The target is the bacteriophage T5 Orf172 DNA-binding domain-containing protein from Pricia sp.

Target sequence: MVYYLYIINCVGTDYYKIGVSDRPKSRVVTLQTGCPYCLELVKKYAFKTKLEAYAAEAVTHRVLNDHLVHGEWFKLKYFKLIRWEHITKGNRQQKEYAYRARLLSQQ

Starting nanobody, numbered sequentially along the chain: QVQLVETGGGLVQAGGSLRLSCATSGFTSNSYVSGWYRQAPGKERELVASILLTVYTYYADSVKGRFTISRDNAKNTISLEMNSLKPDDTAVYYCNIESVVDPEDNNWGQGTQVTVSS

Predicted complex (target, then binder):
Amino acid sequence: MVYYLYIINCVGTDYYKIGVSDRPKSRVVTLQTGCPYCLELVKKYAFKTKLEAYAAEAVTHRVLNDHLVHGEWFKLKYFKLIRWEHITKGNRQQKEYAYRARLLSQQ
Amino acid sequence: QVQLVETGGGLVQAGGSLRLSCATSGFTSNSYVSGWYRQAPGKERELVASILLTVYTYYADSVKGRFTISRDNAKNTISLEMNSLKPDDTAVYYCNIESVVDPEDNNWGQGTQVTVSS
């Protein structure tokens, strides 16, 4: 069974929920019933074991703790530019740094 | 502004060891990753090792088992212990501290040369 670290956005806002599920699309539906904002699954990262997924969640929550709003919800102004490879799966190719710098300079 | 200063580079025979150190300005936030990169002549800069939350380490496959990264928050230093050095490890090594949440908060040292002779 595959477990996912998922990231859900309140569309039109900087608010993101970061959690673990084996069915992240179903998790969006469940959460939607209690949320006045449209919710969108914006990222998921697959893990072979439940333990690995919860470990990644714990690291992510600790790293982002200064941006915690409530529960598992975070305010992430620079969401598109976050270096998720440092948090979730270790190193990504170094070329991503150059690409991200260009995207930032175009804003 | 944060400054990073690398020390410990030099010339060493193959099979030898070096310890690189990077003095930092006292970062304590959980959202920063500390790392060592290297760049050989004619090649792109590559990540060698990184450390998050002082315990979560990453190593490039080419250095795994030979290099050890550590961070000492009390001394504000990031260290790279390099053992069993090979000529292919010859490069300029750069210390880096970057925020995983703010791409503009990315800090590099000036680099230190490591040369491994056969």
């Amino acid at each position: 069974m595959v477990y996912y670290l998922y990231i859900i956005n309140c569309v039109g806002t900087d608010y993101y929920k970061i959690g673990v599920s084996d069915r992240p699309k179903s998790r969006v539906v469940t959460l939607q019933t209690g949320c006045p904002y449209c919710l969108e699954l914006v990222k998921k990262y697959a893990f072979k074991t439940k333990l690995e997924a919860y470990a990644a969640e714990a690291v992510t929550h600790r790293v982002l703790n200064d941006h915690l709003v409530h529960g598992e919800w975070f305010k992430l102004k620079y969401f598109k530019l976050i270096r998720w490879e440092h948090i979730t799966k270790g190193n990504r190719q170094q070329k991503e740094y150059a690409y991200r710098a260009r995207l930032l300079s175009q804003q | 502004q944060v400054q990073l200063v690398e020390t410990g580079g030099g010339l060493v025979q193959a099979g030898g060891s070096l310890r690189l150190s990077c003095a930092t300005s006292g970062f304590t936030s959980n959202s920063y990753v500390s790392g060592w990169y290297r760049q050989a002549p004619g090649k792109e800069r590559e990540l060698v090792a990184s450390i998050l939350l002082t315990v979560y380490t990453y190593y490039a496959d080419s250095v795994k088992g030979r290099f050890t990264i550590s961070r000492d928050n009390a001394k504000n230093t990031i260290s790279l212990e390099m053992n069993s050095l090979k000529p292919d490890d010859t490069a300029v090594y750069y210390c880096n501290i970057e925020s995983v949440v703010d791409p503009e908060d990315n800090n590099w040292g000036q680099g230190t040369q490591v040369t491994v002779s056969s």

Every structure and binding outcome here comes from computation rather than experiment.

## Trial 1

What happens when the binder takes Val55Ala in CDR2 and Val100Leu in CDR3?

Result: A predicted gain, and both changes enter the working design. Position 55 makes no steady contact either way. Like valine, Leu100 forms a backbone-to-backbone hydrogen bond with target Arg83 and packs against Arg83, His86 and Ile87. The binder shifts, its Ser29 gaining a hydrogen bond to target Asp66 as its Val101 leaves His67. Leucine may fill the site better, but neither change is tested alone.

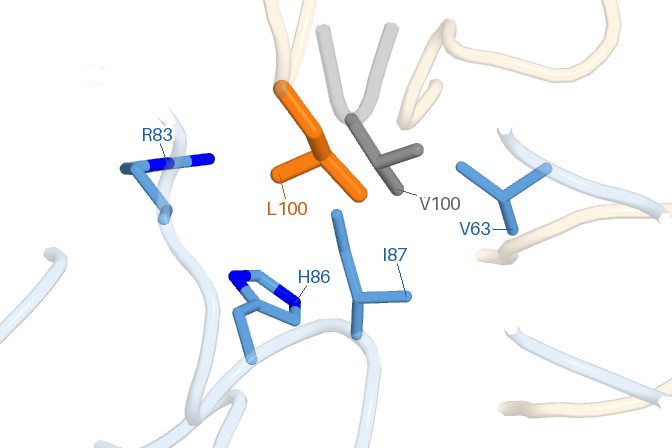
Val100Leu beside target Arg83, His86 and Ile87, with the old side chain gray, the new one orange and target residues blue. These views use one predicted model apiece and draw its polar contacts as dashes; a bond that most other predictions lack is treated as absent in the text.

## Trial 2

How does Val101Met in CDR3 fare?

Result: It is predicted to be deleterious and is dropped. Valine touches target Ile82, while the longer methionine also reaches Leu64 and His67. The binder moves, gaining a backbone hydrogen bond from its Ser99 to target Arg83 but losing the contact of its Pro103 with Tyr78. The extra bulk may displace the loop.

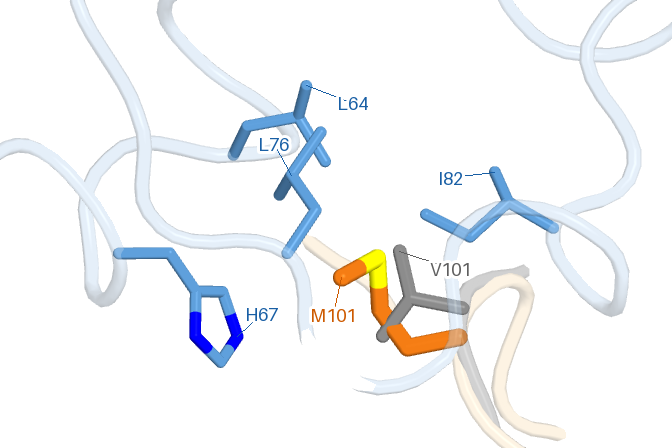
Val101Met with target Leu64, His67 and Ile82.

## Trial 3

What follows from Leu100Gly and Asn106Pro, both in CDR3?

Result: A large predicted loss, so neither is kept. No reliable binding pose emerges. Glycine removes the side chain lying against target Arg83, His86 and Ile87 and may loosen the loop. Asn106 only grazes target Leu104, but proline there could distort the backbone.

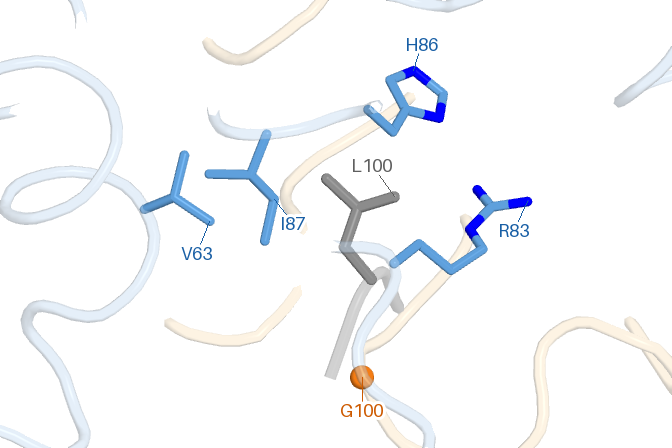
Leu100Gly with target Arg83, His86 and Ile87.

## Trial 4

And if Leu100Gly is paired with Glu98Trp in CDR3?

Result: This pair is predicted to be strongly deleterious and is discarded. Again the complex cannot be modelled with confidence. Binder Glu98 forms salt bridges with the target's Arg83 and Arg100, which uncharged tryptophan cannot replace, and the leucine's packing is removed too. Either could account for the outcome.

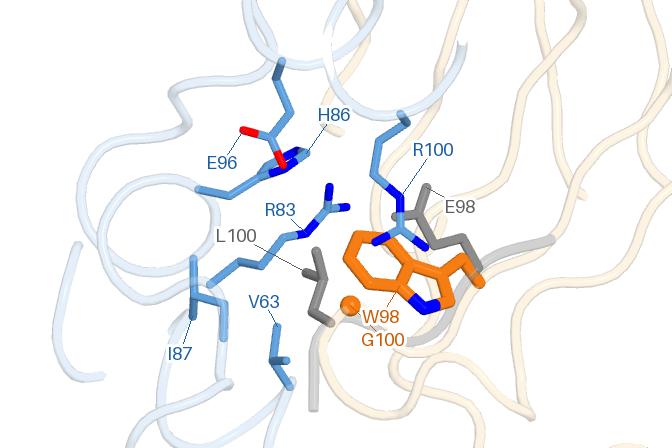
Leu100Gly and Glu98Trp with target Arg83, His86, Ile87 and Arg100.

## Trial 5

What does Tyr56Leu in CDR2 do?

Result: The change is predicted to be beneficial and joins the working design. Tyrosine packs against target Val59, whereas leucine meets both Val59 and Tyr97, suggesting that it fits this hydrophobic patch better. As the binder resettles, its Tyr58 reaches target Asn91 and its Pro103 leaves Tyr78.

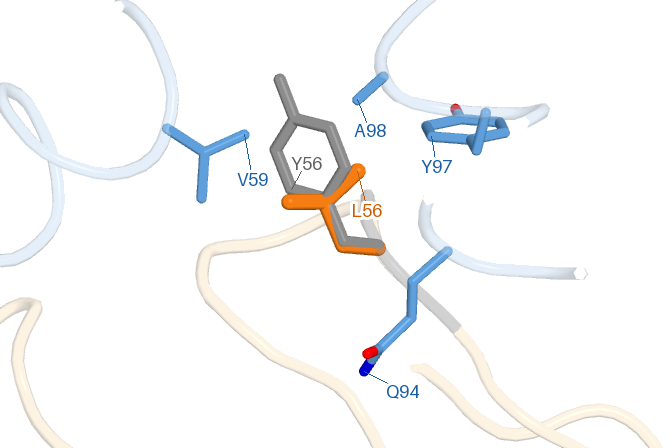
Tyr56Leu with target Val59 and Tyr97.

## Trial 6

How do Ala55Thr in CDR2 and Glu98Gly in CDR3 compare with the working design?

Result: They bring a large predicted loss and are left behind. Position 55 still has no steady partner, while Gly98 gives up the salt bridge to target Arg83. The pose shifts, and binder Leu100 loses its backbone hydrogen bond to that same arginine. New CDR3 contacts with target His67 and Tyr78 apparently cannot compensate.

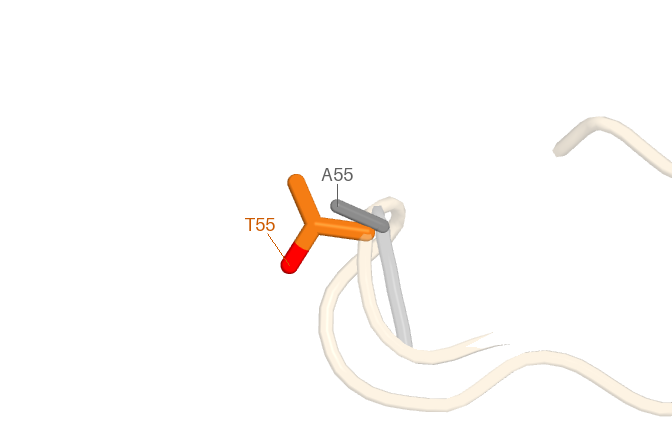
Ala55Thr, with no target residue close enough to be drawn.

## Trial 7

What is the effect of Ser29Asn and Ser31Arg in CDR1?

Result: The predicted loss is large, and both serines stay. The variant has no dependable pose. In the working design, Ser29 hydrogen-bonds to target Asp66 and Ser31 just brushes Val63. Larger side chains may crowd this edge, though that remains a guess.

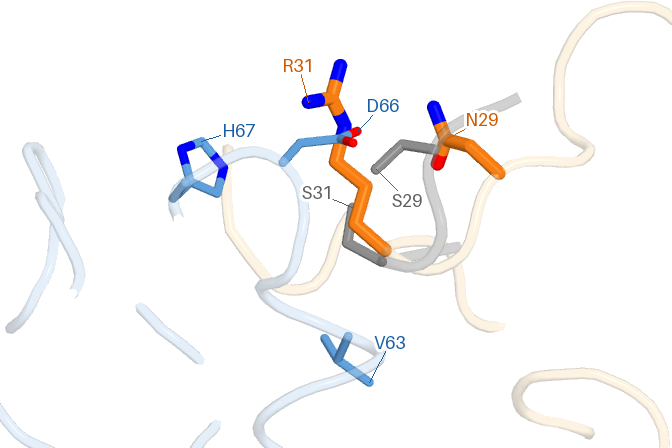
Ser31Arg and Ser29Asn with target Val63, Asp66 and His67.

## Trial 8

What comes of Leu56Val and Tyr59Gln in CDR2?

Result: Together they are predicted to be strongly deleterious, and neither carries forward. The shorter Val56 trades target Val59 and Tyr97 for Gln94 and Ala98, and Gln59 lacks the tyrosine's backbone hydrogen bond to target Gln93. In the shifted pose, binder Asn30, Leu52 and Leu53 lose their packing on target Arg62 and Val63, which probably outweighs new contacts in CDR3.

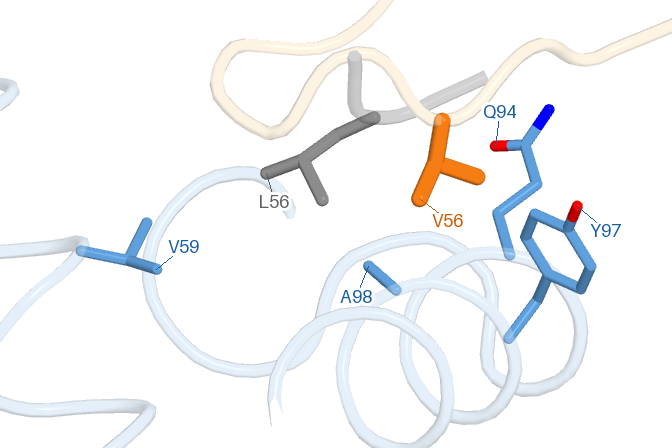
Leu56Val with target Val59, Gln94, Tyr97 and Ala98.

## Trial 9

How does the binder respond to Ser29Asn in CDR1 with Leu100Ile in CDR3?

Result: With a predicted loss, so the working design stands. Asn29 only skims target Asp66, where serine makes a hydrogen bond. Ile100 keeps the leucine's contacts and adds target Val63, but binder Asn30 loses Val63 and Val101 loses Ile82. The missing hydrogen bond or isoleucine's different branching could be responsible.

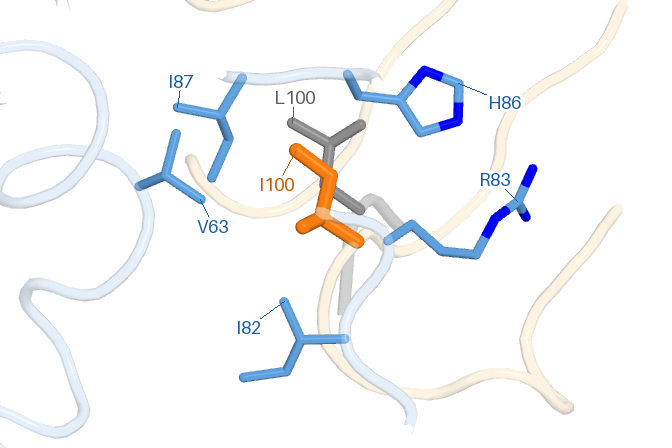
Leu100Ile with target Val63, Arg83, His86 and Ile87.

## Trial 10

What about Leu52Ile, Thr57Leu and Tyr59Trp, all in CDR2?

Result: A large predicted loss rules out the set. Ile52 preserves the contact with target Val63. Leu57, like threonine, makes only glancing contact, now with a largely polar stretch including target Asn91 and Gln94. Trp59 rests against target Gln93 without the earlier backbone hydrogen bond. That lost bond may matter, but the contacts do not explain so large a drop.

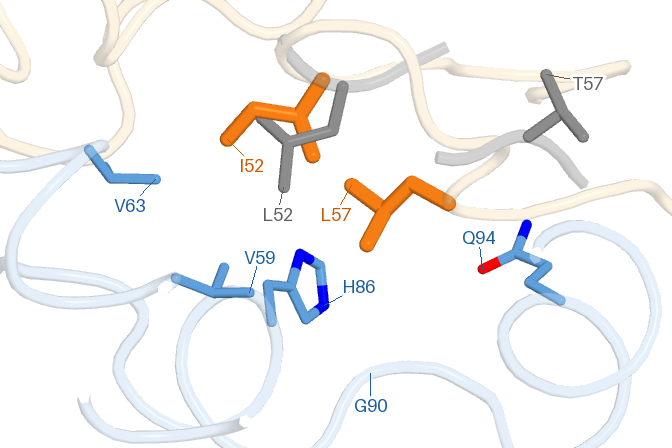
Leu52Ile and Thr57Leu with target Val63, His86, Gly90 and Gln94.

## Trial 11

Where do Leu52Glu and Tyr58Val in CDR2 lead?

Result: To a large predicted loss, and both are set aside. No credible pose is found. Glutamate puts a charge where Leu52 lies against hydrophobic target Val63, plausibly a costly mismatch. Valine also removes the ring that Tyr58 lays against target Asn91 and Gln93.

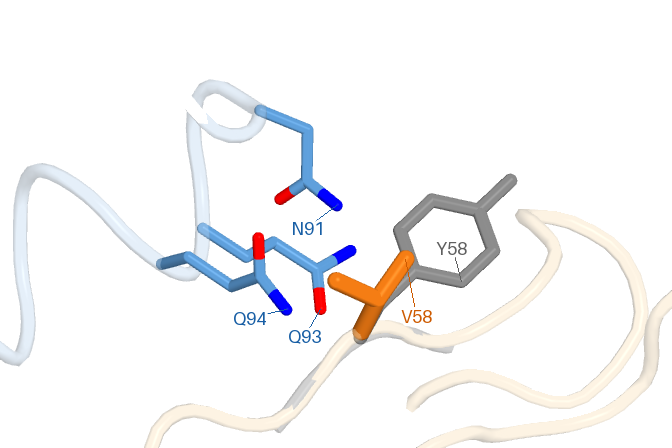
Tyr58Val with target Asn91, Gln93 and Gln94.

## Trial 12

How do Leu53Tyr in CDR2 and Val101Leu in CDR3 turn out?

Result: They are predicted to be strongly deleterious and are not adopted. Tyr53 still packs against target Arg62, and Leu101 adds Leu64 to the valine's contact with Ile82. Yet the binder shifts, its Asn30 leaving target Val63 and its Tyr58 leaving Asn91. Both new side chains are bigger and may disturb the fit nearby.

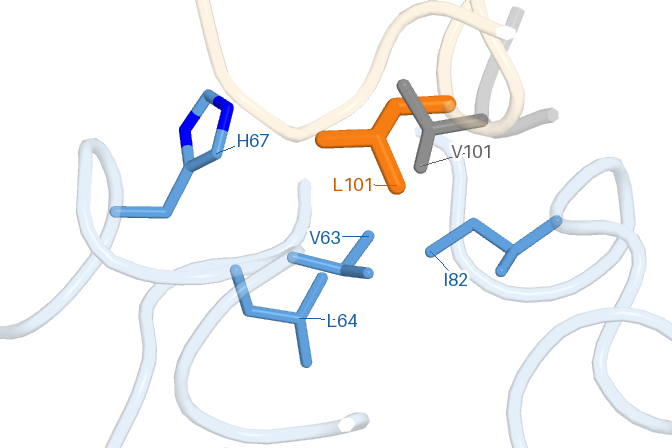
Val101Leu with target Leu64, His67 and Ile82.

## Trial 13

What do Ser50Thr in CDR2 and Glu98Ile in CDR3 bring?

Result: The predicted loss is large, leaving the working design unchanged. Thr50 grazes target Gln94, where serine has no steady contact. Ile98 packs against target Tyr97 in a shifted pose but cannot form the salt bridge with Arg83. As with tryptophan and glycine here, the missing negative charge is a likely contributor.

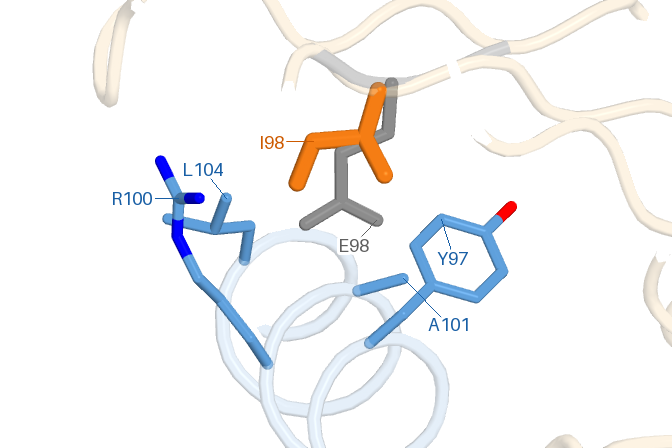
Glu98Ile with target Tyr97, Arg100 and Leu104.

## Trial 14

What happens with Ala55Tyr and Tyr58Asn in CDR2 plus Leu100Arg in CDR3?

Result: The trio is predicted to be strongly deleterious and is dropped. Tyr55 gains a backbone hydrogen bond to target Gln94 and packs against Ala98, while Asn58 loses touch with Asn91 and Gln93. The binder's new Arg100 hydrogen-bonds to target His86 but gives up Ile87 and the backbone bond to Arg83. It also places a positive charge beside Arg83, so repulsion is a plausible cause.

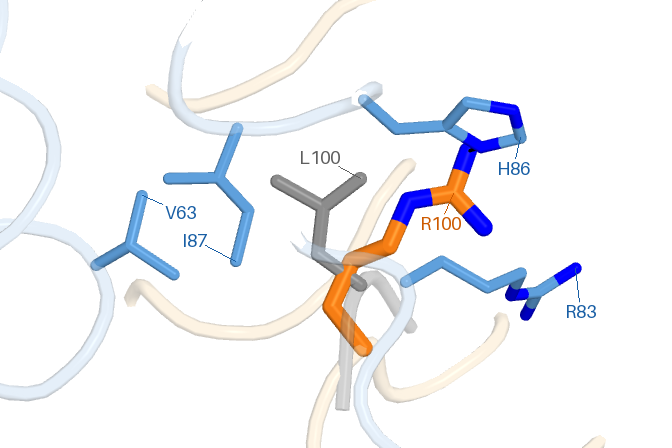
Leu100Arg with target Arg83, His86 and Ile87.

## Trial 15

How does Tyr58Asn fare alongside Glu98Asp in CDR3?

Result: A predicted gain, and both become part of the working design. The shorter Asp98 keeps the salt bridge with target Arg83. Asn58 has no steady contact, so the tyrosine's packing appears dispensable. Binder Leu53 now reaches target Tyr97 and Leu56 adds Gln93 and Gln94, although Leu100 loses Ile87. CDR2 may be seated more snugly, through either change or both.

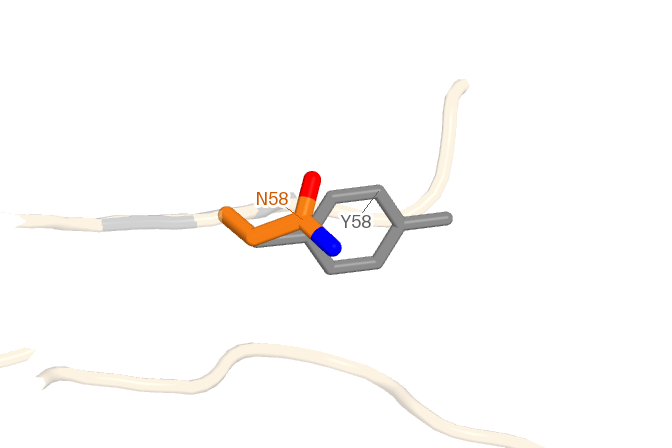
Tyr58Asn, with no target residue near enough to be drawn.

## Trial 16

What is the outcome of Thr28Ile in CDR1, Thr57Asn in CDR2 and Asp102Leu in CDR3?

Result: The combination is predicted to be beneficial, and all three carry forward. Position 28 has no steady contact before or after. Asn57 keeps the backbone hydrogen bond to target Gln93 and adds another through its side-chain amide. Leu102 packs against target Tyr78 as aspartate does, but offers the ring a hydrophobic partner. Binder Leu100 also regains target Ile87. The credit cannot be divided among the changes.

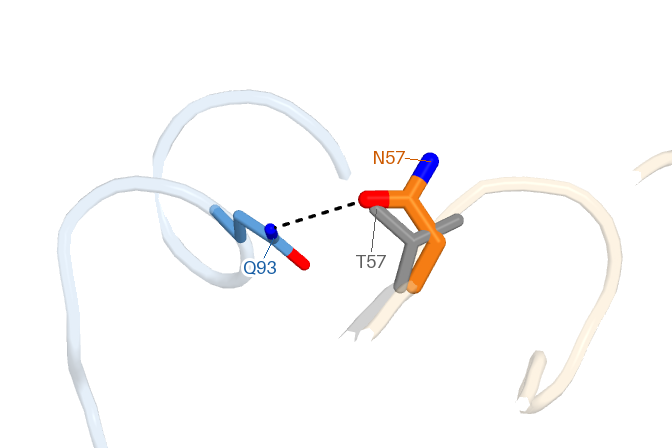
Thr57Asn with target Gln93.

## Trial 17

What follows from Leu53Tyr in CDR2 with Pro103Ala in CDR3?

Result: A large predicted loss, so neither stays. The binder's placement becomes uncertain. Leu53 nestles among target Val59, Arg62, Val63 and Tyr97, where tyrosine may be too bulky. Alanine removes the proline ring that meets target Tyr78 and Leu81 and probably stiffens CDR3.

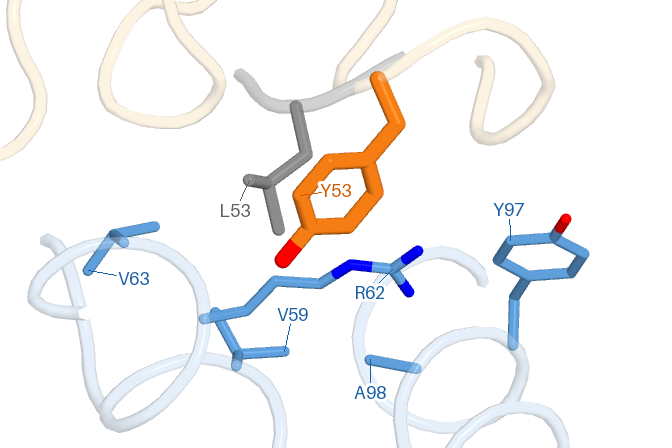
Leu53Tyr with target Val59, Arg62, Val63 and Tyr97.

## Trial 18

How do Asn30Ser in CDR1, Asn57Arg in CDR2 and Val101Phe in CDR3 perform?

Result: They are predicted to be strongly deleterious and are discarded. No trustworthy pose is obtained, and each change disturbs an existing contact. Asn30 hydrogen-bonds to the backbone of target Arg62 and touches Val63, Asn57 bonds to target Gln93, and Val101 sits against target His67 and Ile82. Phenylalanine may crowd that last site, as methionine and leucine seem to.

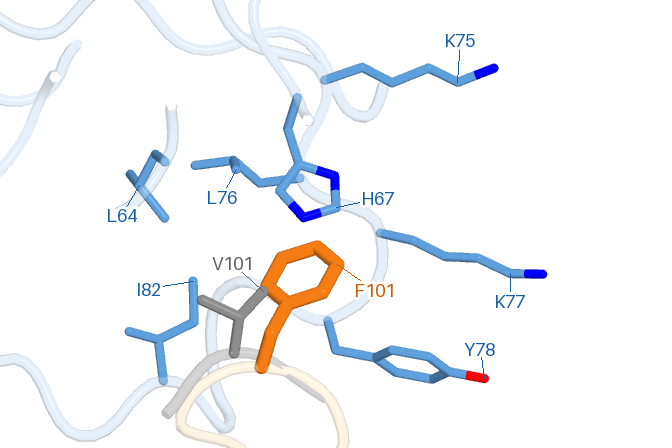
Val101Phe with target Leu64, His67, Tyr78 and Ile82.

## Trial 19

What comes of Leu56Gln in CDR2 with Leu100Met and Leu102Asn in CDR3?

Result: A large predicted loss, and the leucines remain. Met100 and Asn102 keep their predecessors' contacts, but polar Gln56 holds only target Val59, losing Gln93, Gln94 and Tyr97. The binder shifts, its Leu53 leaves target Tyr97, and its Asn57 no longer bonds to Gln93. The lost contacts cluster in CDR2, which points to position 56 without isolating it.

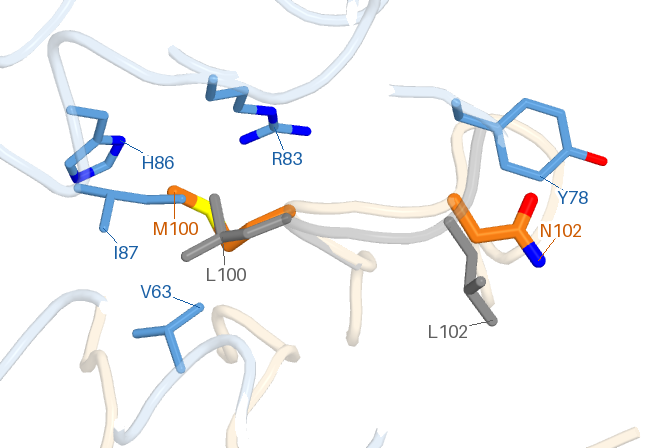
Leu100Met and Leu102Asn with target Tyr78, Arg83, His86 and Ile87.

## What the predictions favor

The best design is the one from trial 16, carrying Thr28Ile, Val55Ala, Tyr56Leu, Thr57Asn, Tyr58Asn, Glu98Asp, Val100Leu and Asp102Leu. It has a confidently modelled interface and a large predicted gain over the start.

Final sequence: QVQLVETGGGLVQAGGSLRLSCATSGFISNSYVSGWYRQAPGKERELVASILLTALNNYADSVKGRFTISRDNAKNTISLEMNSLKPDDTAVYYCNIDSLVLPEDNNWGQGTQVTVSS

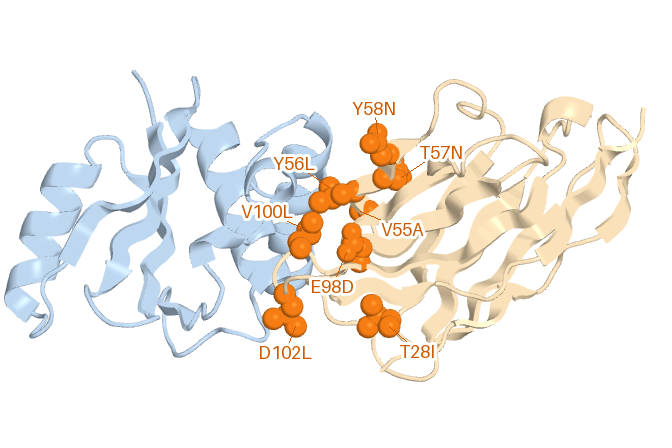
The final complex, with the target pale blue, the binder pale orange and side chains that differ from the start as orange spheres.

In CDR2, the predictions favor leucines at binder positions 52, 53 and 56, covering target Val59, Arg62, Val63 and Tyr97, with Asn57 hydrogen-bonding to target Gln93. In CDR1, small polar Ser29 and Asn30 bond to target Asp66 and the Arg62 backbone.

In CDR3, they favor an acidic residue at 98 facing target Arg83, which the backbones of binder Ser99 and Leu100 also engage. Leu100 covers target His86 and Ile87, compact Val101 meets His67 and Ile82, and Leu102 and Pro103 rest on Tyr78, with the proline also reaching Leu81.

The predictions argue against losing the negative charge at binder position 98, glycine or arginine at 100, larger side chains at 53 or 101, and charged or polar replacements for the CDR2 leucines. Most of these lessons come from combined changes, so they are inferences about individual positions.